# Side-chain changes in a minibinder against a response regulator

The target was a response regulator with the sequence: MCKTLMIDDNPIEHLIMQKLFDHYEVFEDTAHTLDGSTIISFLEENHQDLSVLPDVIFLDLHMPYSGWQFLTDLEHLMPSLHKQPDVFIVSSSIDYRDKQRANEFSAVKGFISKPLPKQKLDEIVGIYLPNKIMAN

The starting minibinder was: MEKEKERIRKRKLRKIRKIQLKIRRKYKKRGKKLNVRIPETPDAPLAFWLGSNLIIKEKVKDDPELMKYAEEAEKLLKEVEKL

Folding the sequences together gives this model.
């Protein structure tokens, strides 16, 4: 089972993403949060608990506690985590400099333009849910 | 004083969880899956409870019986936010 966490301060984005996951019947165990600032502390307090730590994080960049700050704090925490989350940035940004900056973080495995396209979701599902077929 | 507030907070969060799990059971009886993480303990960050509340309300908005339960849970969550 893949433990998924979505971090985005816009409630509408959470509804859109959850409808996408429901439609394709993927990531059925997703936690949603509007505020990333408490997530770093949560991961640190639970750094040894594989049942709690996420496998995949979908991360927005443009929040009061920015996605960049989240990535910086996560990078410092990564060595202590017993499970290393993979981060997929989901952003409205079309600035190639944001994509280049994202590559500086070892946890970042993708930079995706909103809205998350089916083909990109299928690629991610293939990595973490290899027996799942998105035929719907 | 802080210990008493934390006891009240945990009691309310446990009640919220019971309501959200009831919604999931009833949703399943209607042939539907409530595919969202409901926090497992009162120790989960408030942000996760706010997230589960958001998703559940959207999923049940057209079901008057389930929406009543979702609103009851939301009322408790707003009380927790004031603590």

All structures and outcomes described here were computed, and none was measured.

## P45→D + F48→I

The first design changed two binder residues: loop residue P45, which lay against target F42, and F48 in helix 2, which contacted target L5, A31, T33, I39 and F42. The pair was predicted to destabilize the complex severely, and the starting design remained the running best. No reliable pose emerged. Hydrophobic packing around target F42 may have suffered, but neither change could be blamed separately.

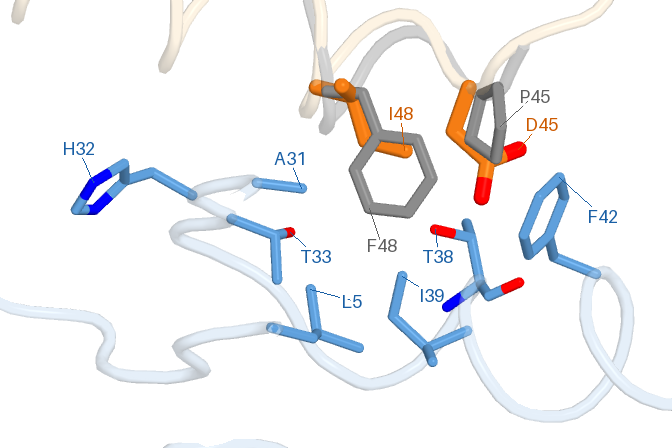
P45→D + F48→I overlaid on the earlier pose, with old side chains in gray, new ones in orange and target residues, including I39 and F42, in blue. Dashes in these pictures mark polar contacts in a single prediction; a bond that most other predictions lack is treated as absent in the text.

## K59→R

Binder K59, in helix 2, formed a salt bridge with target D22. Arginine here was expected to reduce affinity and was not kept. The bridge survived, but binder N35 lost its backbone hydrogen bond to target Q18, and binder E58 its salt bridge to target K19. The broader guanidinium group may have disturbed these neighbouring interactions despite preserving the charge.

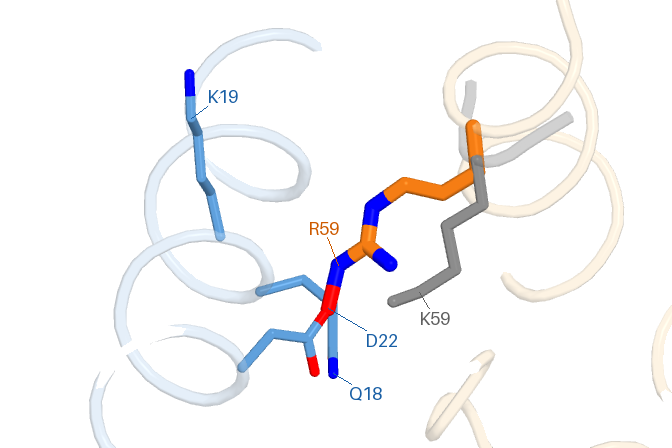
K59→R beside target Q18, K19 and D22.

## R37→H + I55→T

Binder loop residue R37 contacted target A31, made a salt bridge with D29 and paired its backbone with that of T30. Binder I55, in helix 2, rested against target H14, Q18 and H32. With both changed, the design was predicted to bind far more weakly and was dropped. It could not be placed reliably on the target. Threonine's smaller, more polar side chain may have filled the isoleucine site poorly, although histidine could also have contributed.

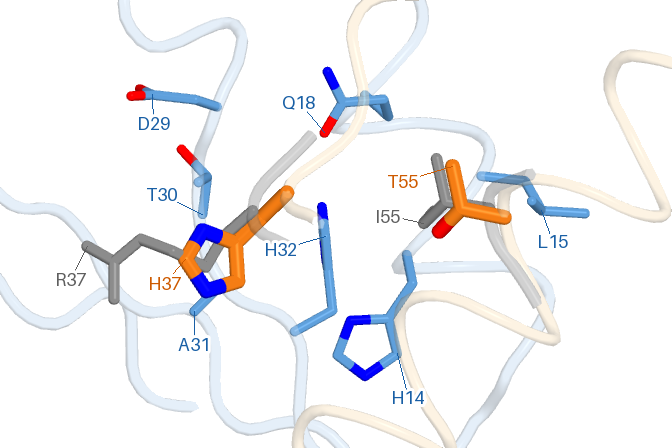
R37→H + I55→T with target H14, Q18, D29, T30 and H32.

## P45→Q

This design changed only binder P45, the loop residue against target F42. Glutamine was predicted to be very harmful, so proline stayed. The binding geometry became uncertain. Proline both restrains the backbone and offers a compact nonpolar surface to an aromatic ring, and a flexible, polar side chain probably served neither role.

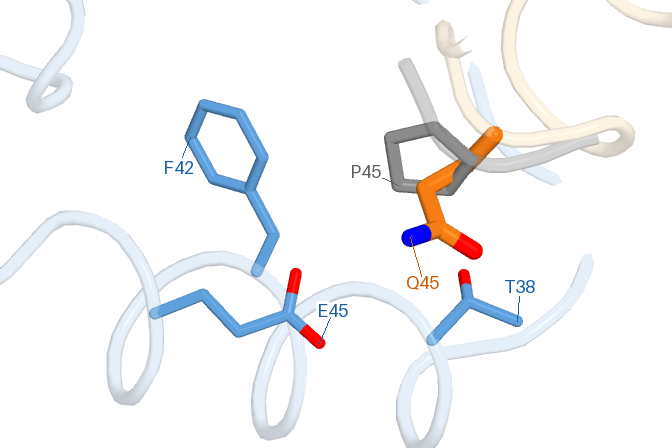
P45→Q near target T38, F42 and E45.

## E40→P

Binder E40 sat in a loop without any persistent target contact. Proline was predicted to strengthen binding, and this design became the running best. P40 made no steady contact in this model either, but binder P45, I55 and E58 gained packing against target T38, L15 and K19, respectively. The benefit was plausibly indirect, with a stiffer loop seating the rest of the interface better.

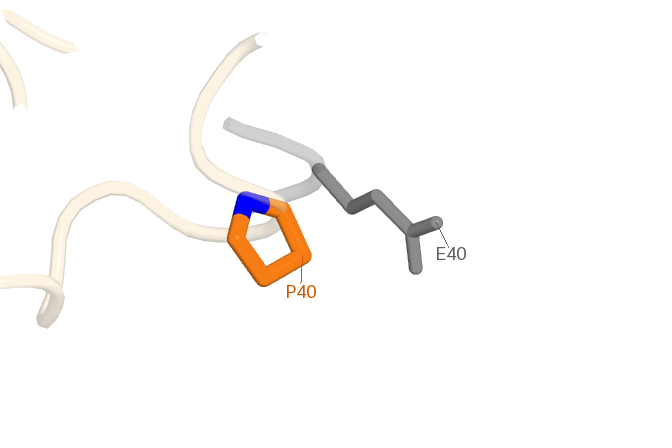
E40→P, with no target residue near enough to be drawn.

## F48→M

In helix 2, the ring of binder F48 reached target L5, A31, T33, I39 and F42. Methionine was predicted to stabilize the complex and was carried forward with P40.

Of those target residues, M48 touched only I39 and F42. However, binder A47 gained a backbone hydrogen bond with target L34 and contact with target D35, while binder R37 exchanged its salt bridge to target D29 for packing. A slimmer, flexible hydrophobic side chain may have let the helix settle against the target backbone.

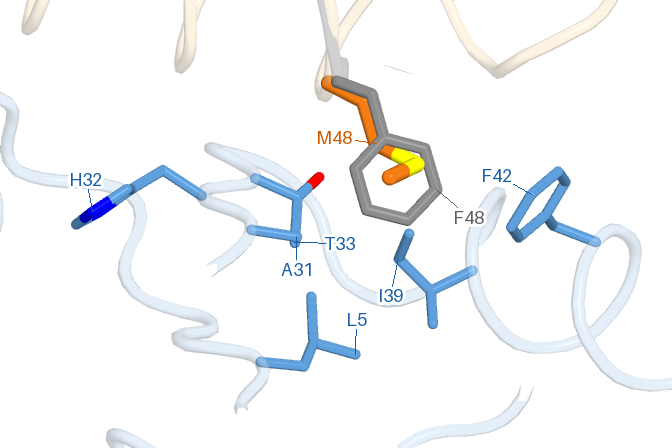
F48→M among target L5, A31, T33, I39 and F42.

## P45→Y

Binder P45 now touched target T38 as well as F42. Tyrosine in its place was expected to reduce affinity sharply, leaving the running best unchanged. No dependable pose was obtained, so the cause was uncertain, but a larger ring apparently could not replace proline's shape and backbone restraint.

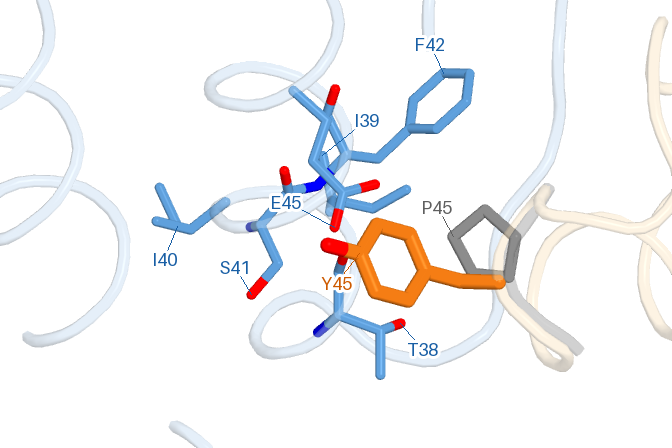
P45→Y overlaid on the earlier pose, near target T38, S41, F42 and E45.

## M1→S

The binder's N-terminal M1 had no lasting contact with the target. Serine was predicted to be harmless, but offered no advantage and was not retained. It also stayed clear of the target, which probably explained the neutral result.

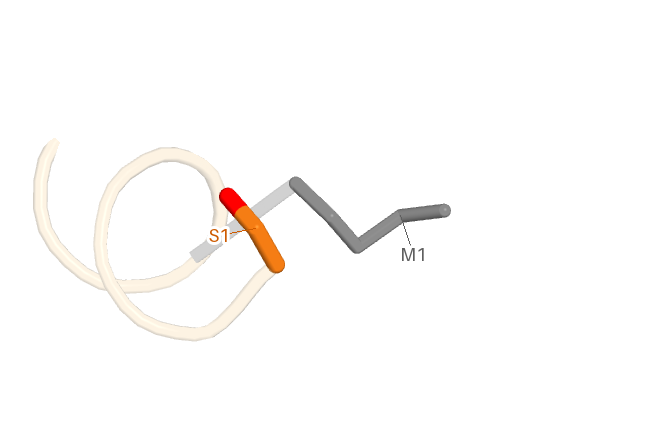
M1→S, with no target residue within drawing distance.

## R37→A + L50→F

Binder R37 lay against target D29 and A31, hydrogen-bonded to the backbones of T30 and S51, and sat near the like-charged K3. Binder L50, in helix 2, contacted target L34. Together the changes left predicted binding about the same, and neither was adopted.

A37 kept only the A31 contact, and F50 just grazed L34. Several other interactions disappeared, including the backbone bond from binder A47 to target L34, while binder N35 traded its hydrogen bond to target Q18 for one to E28. Relief of repulsion from target K3 may have offset the losses.

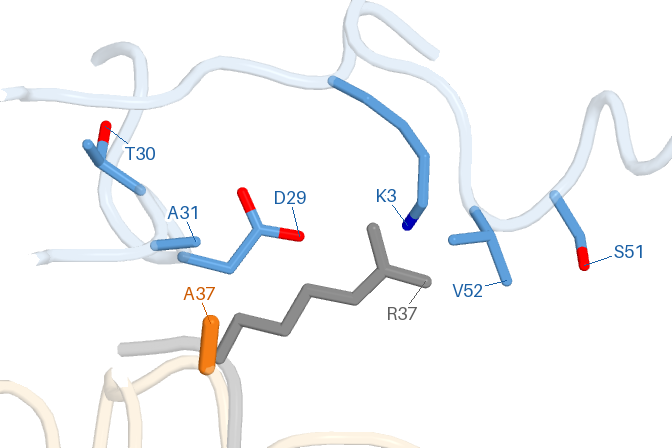
R37→A with target K3, D29, T30, A31 and S51.

## L54→F

From helix 2, binder L54 met P11, H14 and L15 on a target helix. Phenylalanine was predicted to weaken binding, and leucine was retained. F54 reached P11 and L15 but not H14, and binder E58 lost its packing against target K19. A flat, rigid ring probably fitted this surface less well than a branched aliphatic chain.

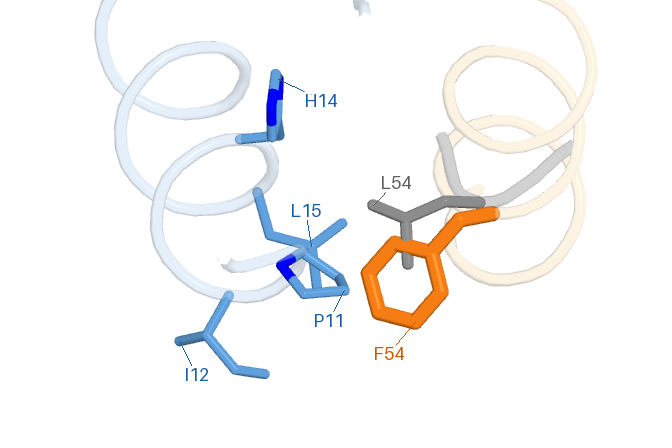
L54→F against target P11, I12, H14 and L15.

## L54→P

The same binder leucine, contacting target P11, H14 and L15, was next changed to proline. This design was predicted to bind more weakly than the running best and was set aside. P54 only brushed L15, although binder N35 and R37 gained hydrogen bonds to target E28 and D29, respectively. Proline likely lacked leucine's reach and may also have strained helix 2.

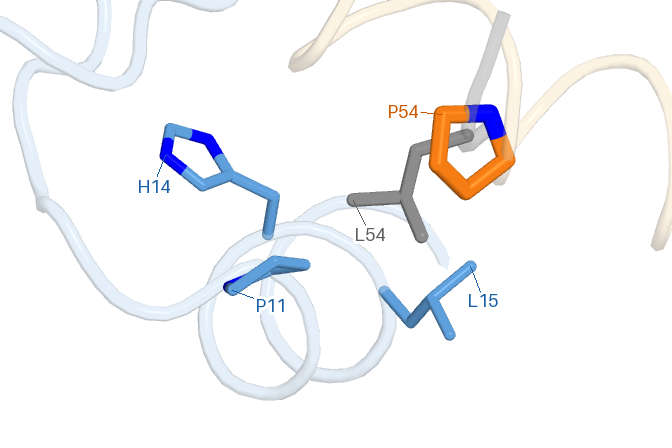
L54→P facing target P11, H14 and L15.

## K33→L + E58→A

Binder loop residue K33 made only glancing contact with target E28, whereas binder E58, in helix 2, lay along target L15 and K19 and formed a salt bridge with the latter. The combination was predicted to be highly harmful and was discarded. It yielded no trustworthy pose. Losing the glutamate's interactions was a plausible cause, but the two changes were not tested apart.

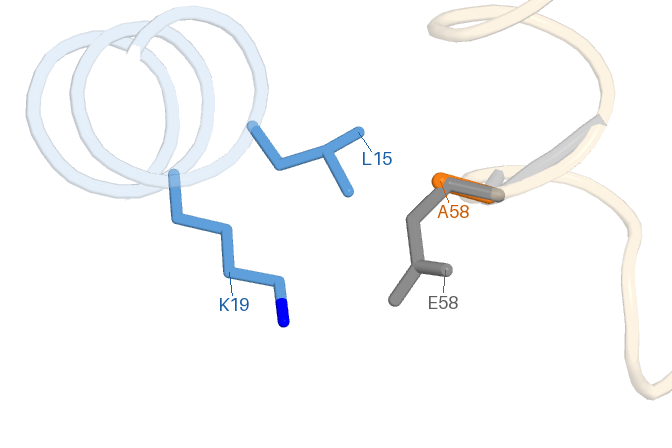
E58→A overlaid on the earlier pose, beside target L15 and K19.

## K59→Y

Tyrosine replaced binder K59, the salt-bridge partner of target D22. Expected affinity hardly moved, and the running best kept lysine. Y59 lay against target Q18 and D22 and hydrogen-bonded to both. Binder N35 lost its bond to Q18 and gained one to D22, while binder K61 approached the like-charged target K19. The new interactions seemed roughly to repay the lost bridge, suggesting that fit mattered more here than charge alone.

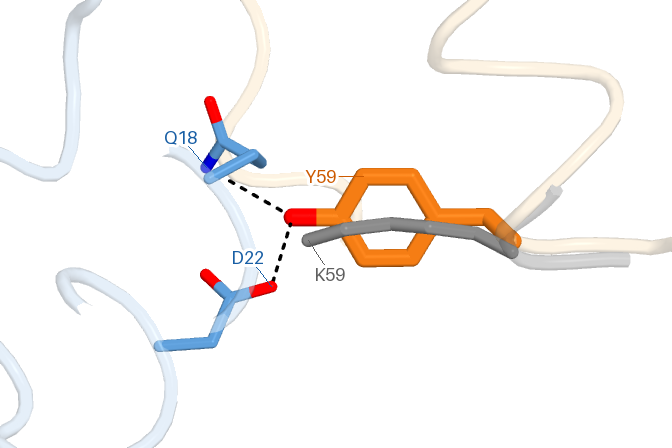
K59→Y with target Q18 and D22.

## I16→V + T41→S

Neither binder I16, in helix 1, nor binder T41, in a loop, touched the target consistently. Changing both was expected to enhance affinity, and the design became the running best. The new residues also made no steady target contact, but binder P40 now reached target V52. A small loop adjustment was possible, though the contacts did not reveal which change was responsible.

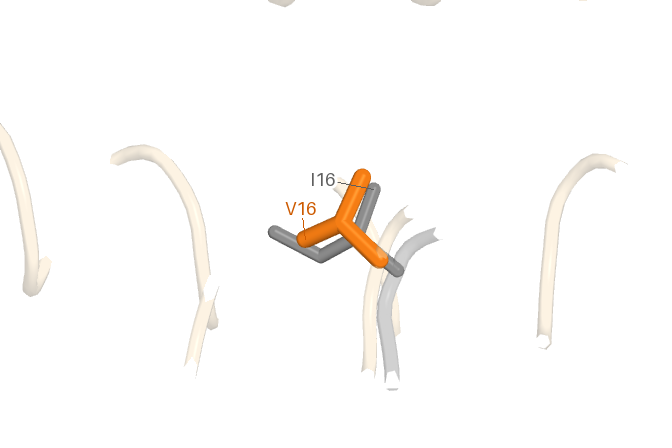
I16→V, with no target residue close enough to show.

## M48→F

Binder M48, in contact with target I39 and F42, was returned to phenylalanine. The reversal was predicted to destabilize the complex, so methionine stayed. The ring regained target L5, A31 and T33, but binder P40 lost contact with target F42 and V52, and binder A47 lost its backbone bond to target L34. Wider contact at one position apparently came at the expense of the surrounding fit.

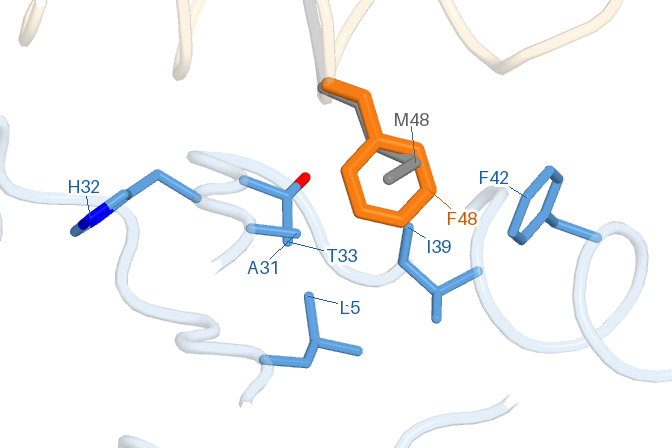
M48→F among target L5, A31, T33, I39 and F42.

## V36→L

Binder loop residue V36 skimmed target E28, T30 and H32. Leucine was predicted to be neither helpful nor harmful and was not carried forward. L36 formed a backbone hydrogen bond with target E28. Such a bond may add little if it merely replaces one made with water.

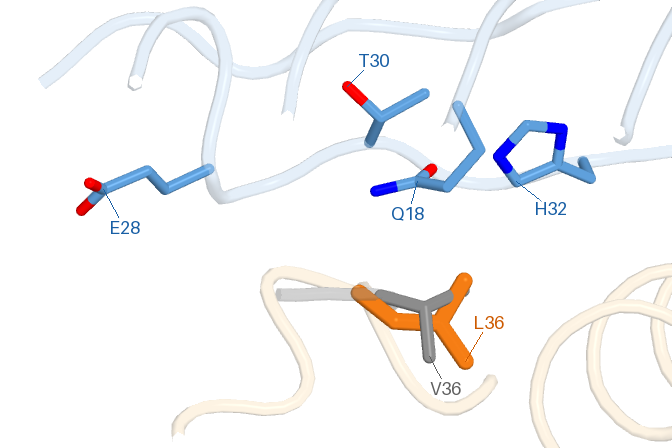
V36→L near target Q18, E28, T30 and H32.

## G51→S

In helix 2, binder G51 made only faint contact with target H32. Serine was predicted to weaken binding, and glycine was kept. S51 pressed against target H32 and T33 and hydrogen-bonded to the backbone of target L34. Meanwhile, binder A47 lost its own bond to L34, and binder I55 lost contact with target H14 and L15. Even this small side chain may have wedged the helix away from its preferred position.

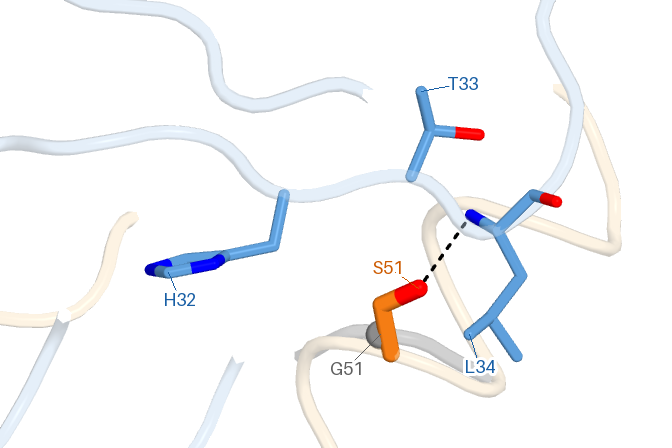
G51→S beside target H32, T33 and L34.

## P45→Y with V16 and S41 in the binder

Binder P45, still against target T38 and F42, was changed to tyrosine in the updated running best. The design was predicted to bind much more weakly and was rejected. This time it could be placed: Y45 contacted target T38, S41, F42 and E45, with a hydrogen bond to E45. However, binder R37 and A47 lost their bonds to the backbones of target S51 and L34, respectively. Replacing proline probably reshaped the loop at a cost the added contacts could not cover.

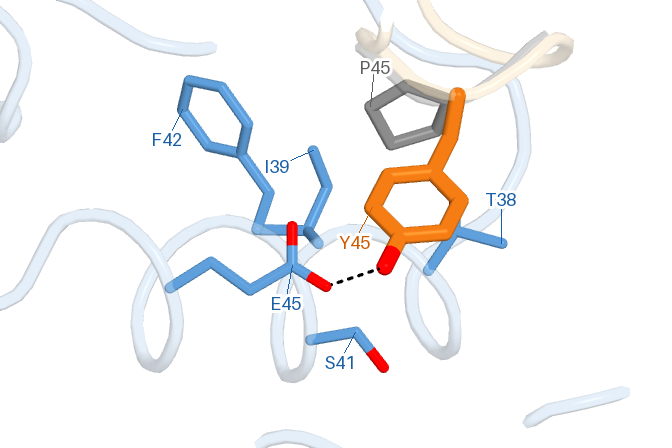
P45→Y with target T38, S41, F42 and E45.

## M48→D

Aspartate took the place of binder M48, which lay against target I39 and F42. The change was expected to reduce affinity and was not kept. D48 hydrogen-bonded to target T33 but gave up both hydrophobic partners. A short, charged side chain was probably ill suited to this nonpolar patch, where shedding its bound water would be costly.

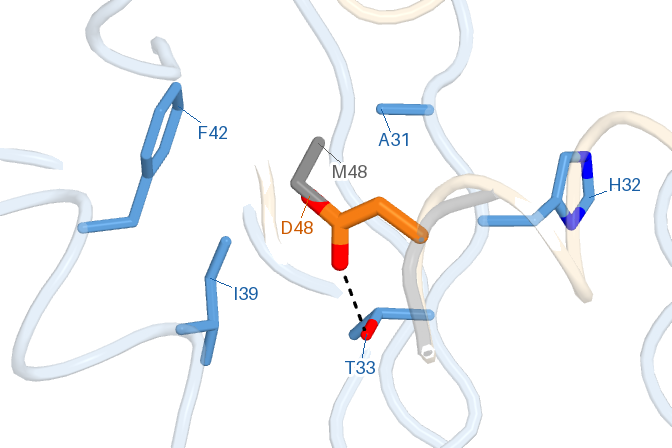
M48→D near target T33, I39 and F42.

## E40→P + F48→M + I16→V + T41→S

The best design overall combined these changes. It was predicted to bind far more tightly than the starting design, and its interface was modelled with confidence.

Its sequence was: MEKEKERIRKRKLRKVRKIQLKIRRKYKKRGKKLNVRIPPSPDAPLAMWLGSNLIIKEKVKDDPELMKYAEEAEKLLKEVEKL

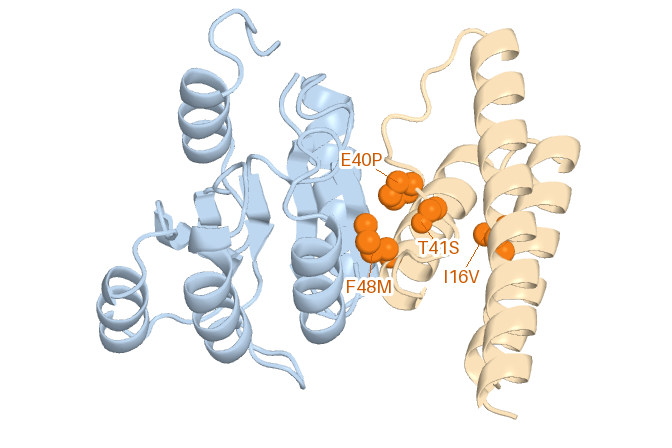
The whole final complex, with the target in pale blue, the binder in pale orange and side chains that differ from the start as orange spheres.

## What the predictions favored

Around target T38, I39, F42 and V52, the predictions favored a restrained binder loop with prolines at 40 and 45, followed by a flexible hydrophobic residue at 48. Methionine there outperformed both phenylalanine and aspartate, and every design lacking P45 fared much worse. Glycine was preferred to serine at binder position 51. The backbone bond from binder A47 to target L34 often accompanied better designs, although one design lost it at no net cost.

Along the target helix bearing P11 to D22, the modelled interface rested on aliphatic binder residues L54 and I55, with E58 and K59 opposite target K19 and D22. Leucine was preferred to phenylalanine or proline at 54, and position 59 accepted tyrosine but fared worse with arginine. Support for I55 and E58 came only from their contacts and from paired changes. Binder R37 also engaged the target, yet alanine was tolerated there alongside L50→F.

The predictions thus argued against replacing binder P45, placing a negative charge at 48, or adding bulk at 48, 51 and 54. Extra contacts from a single side chain tended not to pay when its neighbours lost theirs.